Antibody mutations against an RteC domain-containing protein

The target is an RteC domain-containing protein from Sphingobacterium.

Target sequence: MKYPLNKIIDKIHHQEEKFLSNSSCLIDAAKQMTFYLQGLLSAVKKYVLNEDLKNDEEEVQFFRTIKPQILGRLIYYNKVYRIDTTYAVTNGKMY

Starting antibody Fv, with its heavy chain (HC) and light chain (LC) each numbered sequentially: VH: EVQLVESGGGLVQPGGSLRLSCAASGFTRPALAQSWVRQAPGKGLEWVSLINGIGESTYYADSVKGRFTISRDNSKNTLYLQMNSLRAEDTAVYYCARDGPFPYDPNSRVWGQGTLVTVSS VL: DIQMTQSPSSLSASVGDRVTITCQASQDIYTILNWYQQKPGKAPKLLIYDALNLRTGVPSRFSGSGSGTDFTFTISSLQPEDIATYYCQQSLDYPYTFGQGTKVEIK

Nothing was measured in the laboratory, and every structure and effect below is a computed prediction.

1. HC P101I + F102V reduced predicted binding. In the parent, HC Pro101 touched target Leu20 and Leu26, while HC Phe102 lay against target Glu16, Leu20, Met33 and Tyr77. The variant could not be placed reliably, and neither mutation could be blamed separately.

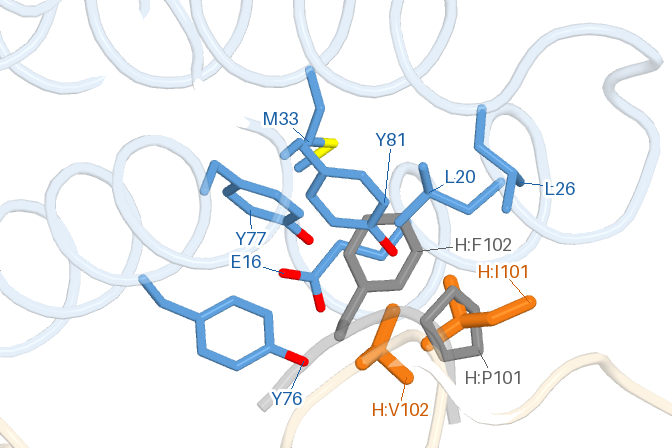
HC P101I + F102V near target Glu16, Leu20, Leu26 and Tyr77, with old side chains gray, new ones orange and target residues blue. Only one of the repeated predictions is pictured each time, with dashes for its possible hydrogen bonds; the text counts only contacts that most of the models share.

2. With LC T31K + L52V, predicted binding fell sharply. LC Thr31 had rested against target Pro68 and Gln69, and LC Leu52 against target Thr65. A long, charged lysine may have fitted poorly, but the pose was uncertain and valine could also have contributed.

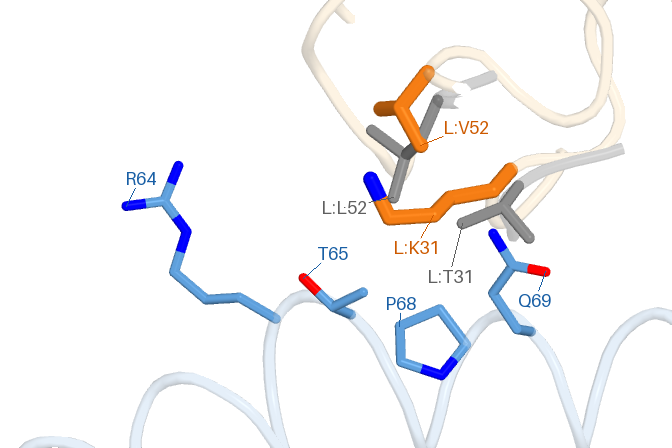
LC T31K + L52V near target Thr65, Pro68 and Gln69.

3. LC L92E greatly reduced predicted binding. The leucine had made a hydrophobic contact with target Ile75. No dependable pose emerged, but a carboxylate is costly to bury and probably suited that nonpolar neighbor badly.

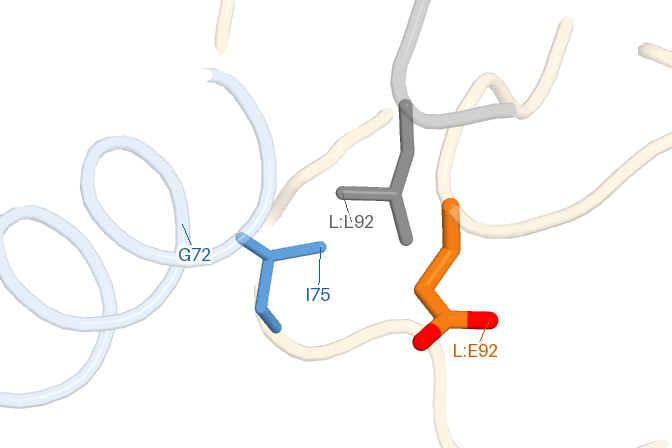
LC L92E beside target Gly72 and Ile75.

4. Predicted binding was reduced by LC Y49R + L52G. The pair removed a ring that touched target His13 and a leucine that touched target Thr65. With the variant's placement unresolved, their separate effects remained unknown.

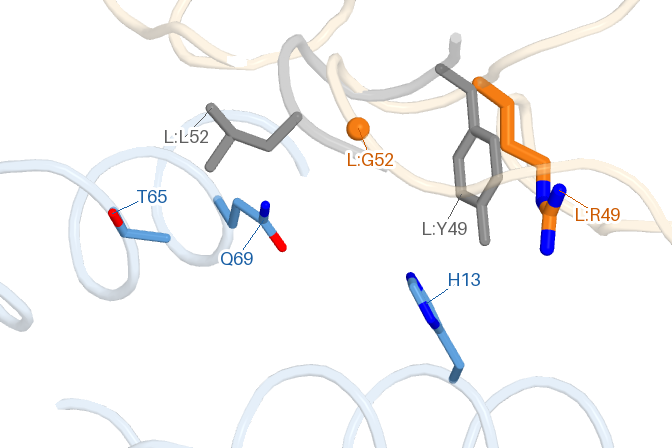
LC Y49R + L52G near target His13, Thr65 and Gln69.

5. LC Y30T also reduced predicted binding. The tyrosine had covered target Pro68, Leu71, Gly72 and Ile75, a largely nonpolar stretch of helix. Threonine was probably too small to span it, although no reliable pose was available to confirm this.

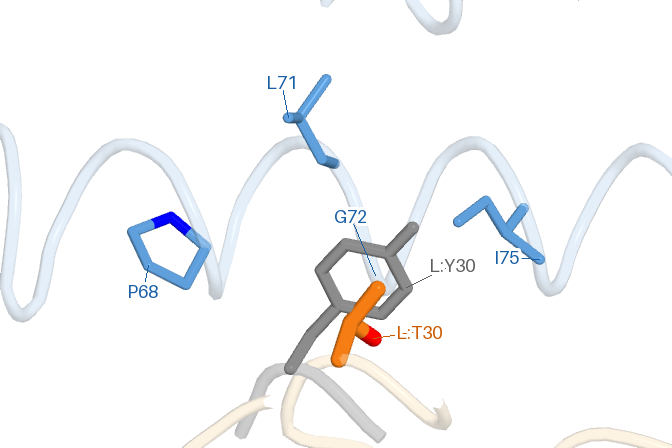
LC Y30T facing target Pro68, Leu71, Gly72 and Ile75.

6. HC I54V + F102P + P103F left predicted binding essentially unchanged, and the parent was kept. HC Val54 preserved the contacts with target Ile27 and Tyr81. HC Pro102 took over the contact with target Tyr76, while HC Phe103 met target Glu16, Arg73, Tyr76 and Tyr77. The relocated ring apparently did part of its old job.

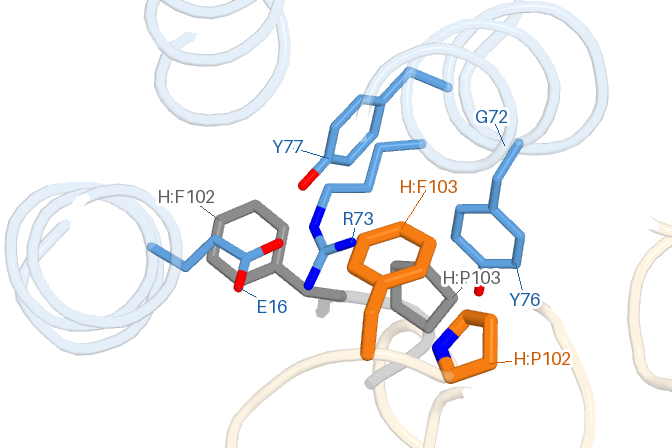
HC F102P + P103F near target Glu16, Arg73, Tyr76 and Tyr77, with the old binder laid onto the new pose.

7. LC I32M improved predicted binding and was carried forward. Isoleucine had touched only target Gly72, whereas methionine also reached target Tyr76. Its longer, flexible side chain probably fitted the helix surface better. Nearby, LC Tyr94 gained contact with target Lys79 as LC Asp93 lost its packing there.

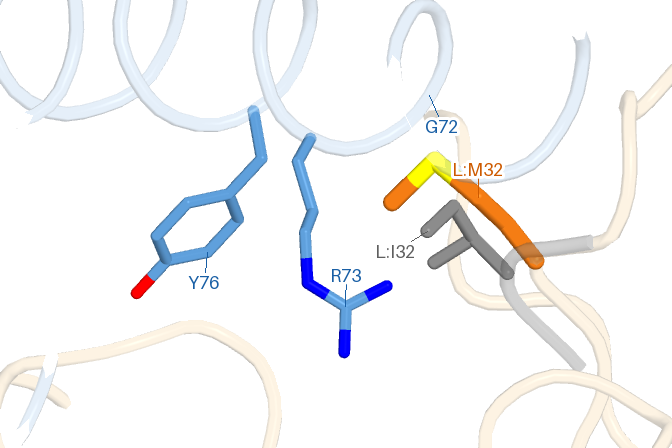
LC I32M beside target Gly72, Arg73 and Tyr76.

8. For HC E56D, predicted binding was reduced. Aspartate formed a salt bridge with target Arg82, where glutamate had held no steady contact. However, HC Leu32 lost target Val80 and Tyr81, and HC Asn52 lost its hydrogen bond to the Val80 backbone. These losses may have outweighed the new charge pair.

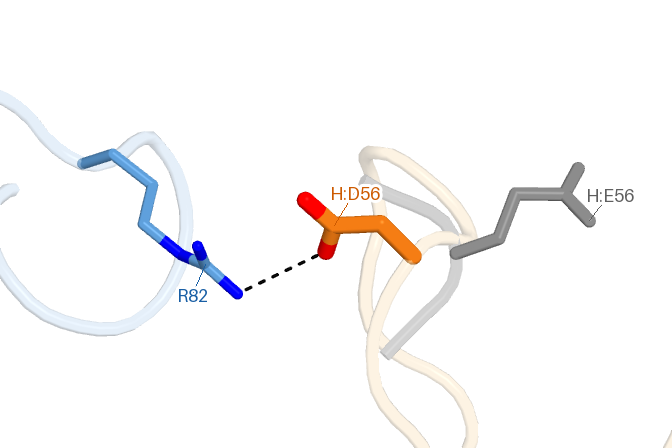
HC E56D and target Arg82, with the old binder laid onto the new pose.

9. LC Y94G reduced predicted binding. Tyrosine had lain against target Lys79, and glycine made no lasting contact. Removing the side chain may have cost that interaction and also loosened the loop.

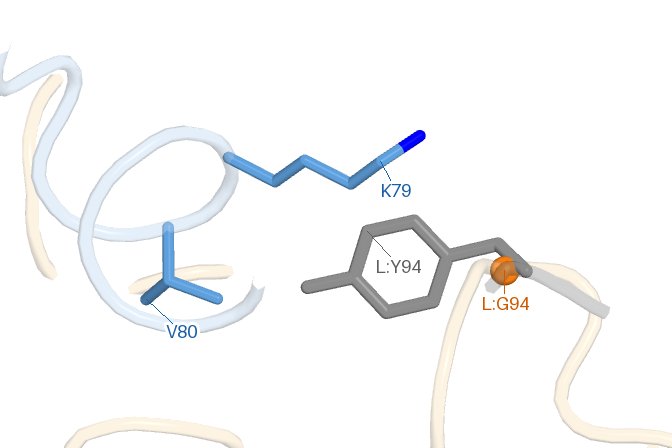
LC Y94G near target Lys79 and Val80.

10. HC P101F lowered predicted binding. Phenylalanine kept target Leu20 and gave up Leu26, but added packing with Ala29, Ala30 and Tyr81 and a backbone hydrogen bond to Tyr76. The contacts did not explain the decline; proline's rigidity may have helped shape the loop.

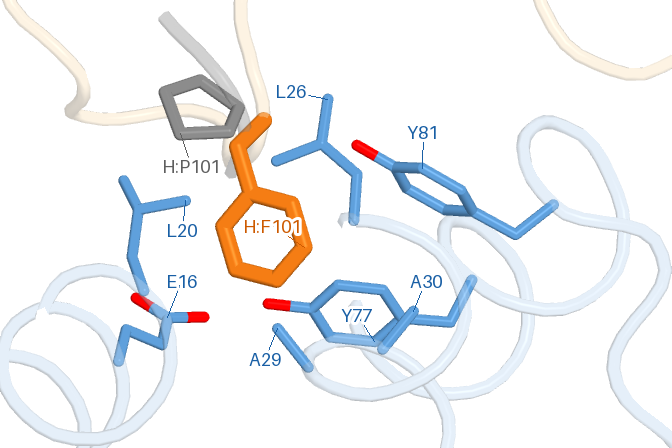
HC P101F among target Leu20, Leu26, Ala29, Ala30 and Tyr81.

11. Predicted binding improved with HC F102I + Y104R, which became the parent. HC Phe102 had touched target Glu16 and Leu20, while isoleucine met Glu17, Leu20 and Ser21. HC Tyr104 had only grazed the target, whereas arginine formed a salt bridge with Glu17. LC Thr31 and Asn53 also gained hydrogen bonds to target Gln69 and His13, respectively. A positive charge plausibly suited this acidic patch, but neither mutation was tested alone.

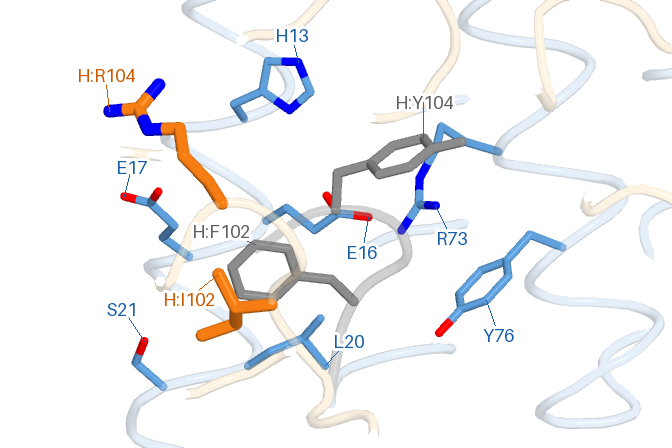
HC F102I + Y104R near target Glu16, Glu17, Leu20 and Ser21.

12. LC T31A improved predicted binding and was retained. Alanine stayed against target Pro68 and Gln69 but gave up threonine's hydrogen bond to Gln69, while LC Tyr49 gained one to target His13. A small side chain may have let the surfaces settle together, consistent with the earlier lysine variant.

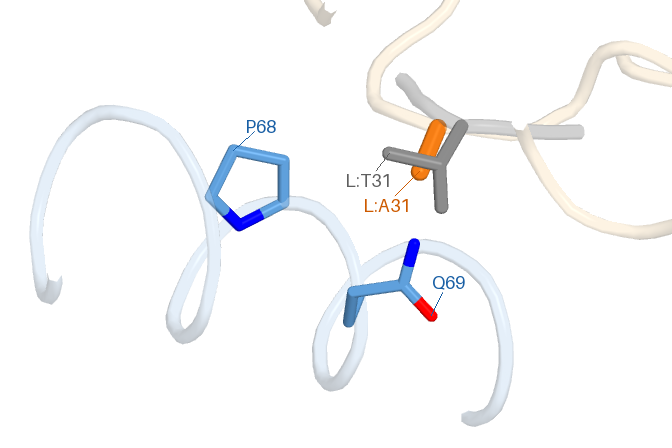
LC T31A beside target Pro68 and Gln69.

13. HC R29K made no appreciable difference to predicted binding and was not adopted. Arginine had hydrogen-bonded to the backbone of target Leu20 and Ser21. Lysine kept the Ser21 bond and leaned against that residue, so either long, basic side chain seemed adequate.

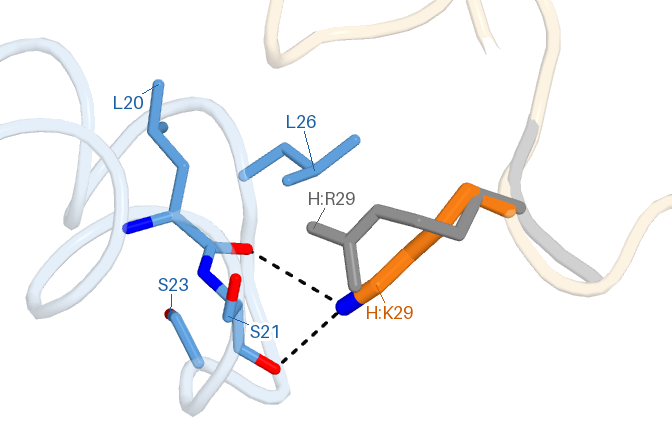
HC R29K near target Leu20, Ser21 and Ser23.

14. HC A33L + D99E + LC Y49H improved predicted binding, giving a new parent. Neither original HC residue had held a steady contact; now HC Leu33 reached target Val80 and HC Glu99 brushed target Tyr76. LC His49 lost tyrosine's packing and hydrogen bond with target His13, while HC Arg104 gained contact with His13 and a salt bridge to target Glu16. Added hydrophobic contact and a repositioned arginine may both have helped, but no single mutation could be credited.

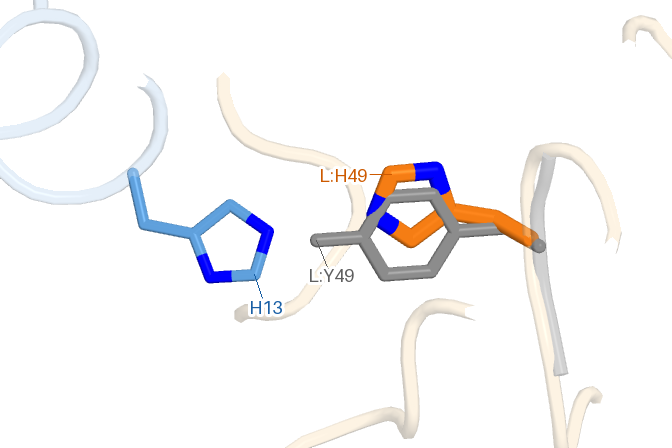
LC Y49H and target His13.

15. With LC Y94E, predicted binding was about the same, so tyrosine stayed. Glutamate replaced a marginal contact with target Lys79 with a salt bridge, but HC Arg104 lost its bridge to target Glu16. The two changes may have offset each other.

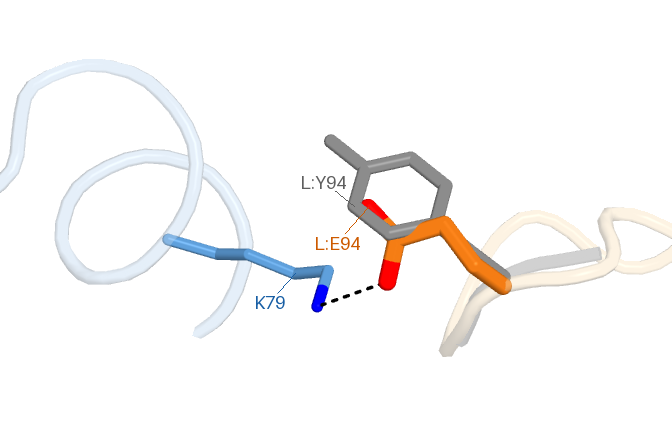
LC Y94E and target Lys79.

16. HC L33I left predicted binding much as it was, and leucine was kept. Both side chains touched target Val80, suggesting that hydrophobic bulk mattered more here than the position of the branch.

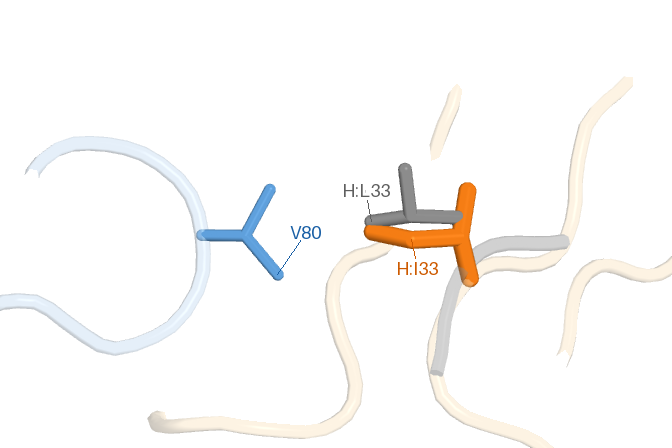
HC L33I and target Val80.

17. Predicted binding was effectively unchanged by HC S57A, which was not carried forward. Alanine lost serine's hydrogen bond to target Arg82. That bond probably added little, as is common when water can satisfy the same polar groups.

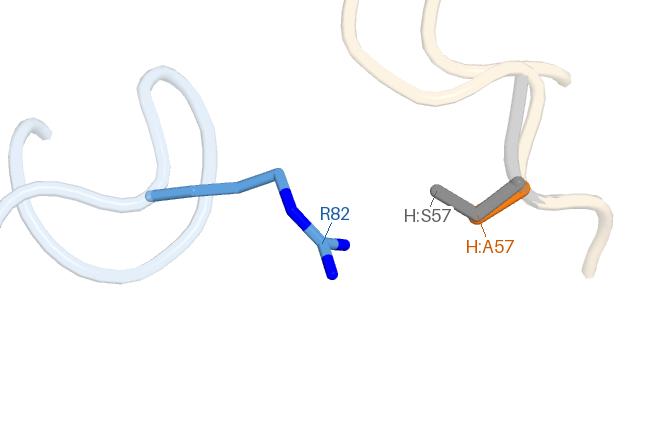
HC S57A and target Arg82.

18. HC L32D + LC A31F + L52H strongly reduced predicted binding. HC Asp32 hydrogen-bonded to target Tyr76 and Tyr81 but lost leucine's contact with Val80. LC Phe31 kept target Pro68 but lost Gln69, and LC His52 lost leucine's contacts with target Ile9 and Gln69. HC Arg104 also lost its salt bridge to target Glu16. Charge in a hydrophobic patch and crowding at LC 31 were plausible causes that could not be separated.

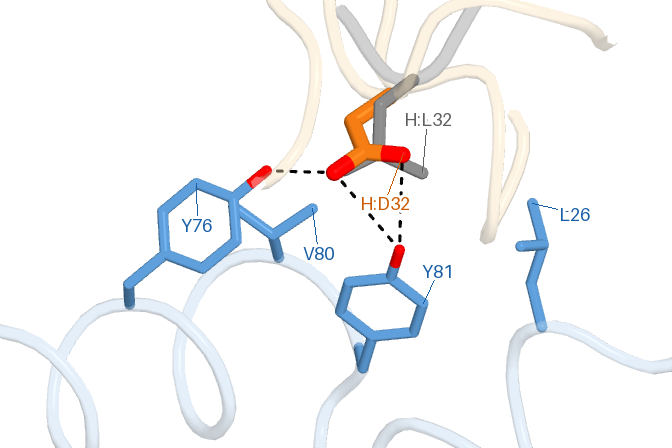
HC L32D near target Leu26, Tyr76, Val80 and Tyr81.

The best design was variant 14, carrying HC A33L + D99E + F102I + Y104R and LC T31A + I32M + Y49H. Its predicted binding was greatly improved over the start, and its interface was modelled with confidence.

Final sequence: VH: EVQLVESGGGLVQPGGSLRLSCAASGFTRPALLQSWVRQAPGKGLEWVSLINGIGESTYYADSVKGRFTISRDNSKNTLYLQMNSLRAEDTAVYYCAREGPIPRDPNSRVWGQGTLVTVSS VL: DIQMTQSPSSLSASVGDRVTITCQASQDIYAMLNWYQQKPGKAPKLLIHDALNLRTGVPSRFSGSGSGTDFTFTISSLQPEDIATYYCQQSLDYPYTFGQGTKVEIK

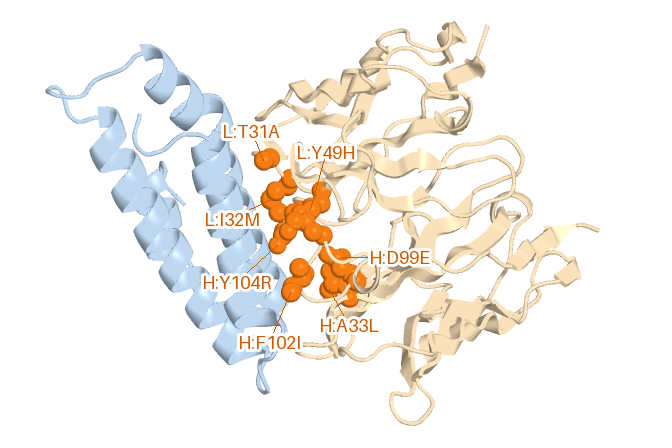
The final complex, with the target pale blue, the binder pale orange and side chains that differ from the start as orange spheres.

The predictions favored hydrophobic coverage of the target helix running from Pro68 to Tyr81. This came from a large aromatic at LC 30, a small residue at LC 31, a flexible methionine at LC 32 and leucine at LC 92. At the far end, target Val80 and Tyr81 were met by aliphatic side chains at HC 32, 33 and 54. Around target Leu20 and Leu26, the favored loop carried proline at HC 101 and isoleucine at HC 102.

Charges in the best design were complementary: HC Arg104 faced target Glu16, LC Asp50 faced target Arg73, and LC Asp93 faced target Lys79. New salt bridges at HC 56 and LC 94 brought no net predicted gain. The predictions argued against a charge beside target Ile75, shrinking LC Tyr30, glycine at LC 94 and replacing HC Pro101. Less certainly, since these mutations came in combinations, they also disfavored bulk at LC 31, charge at HC 32 and replacing LC Leu52.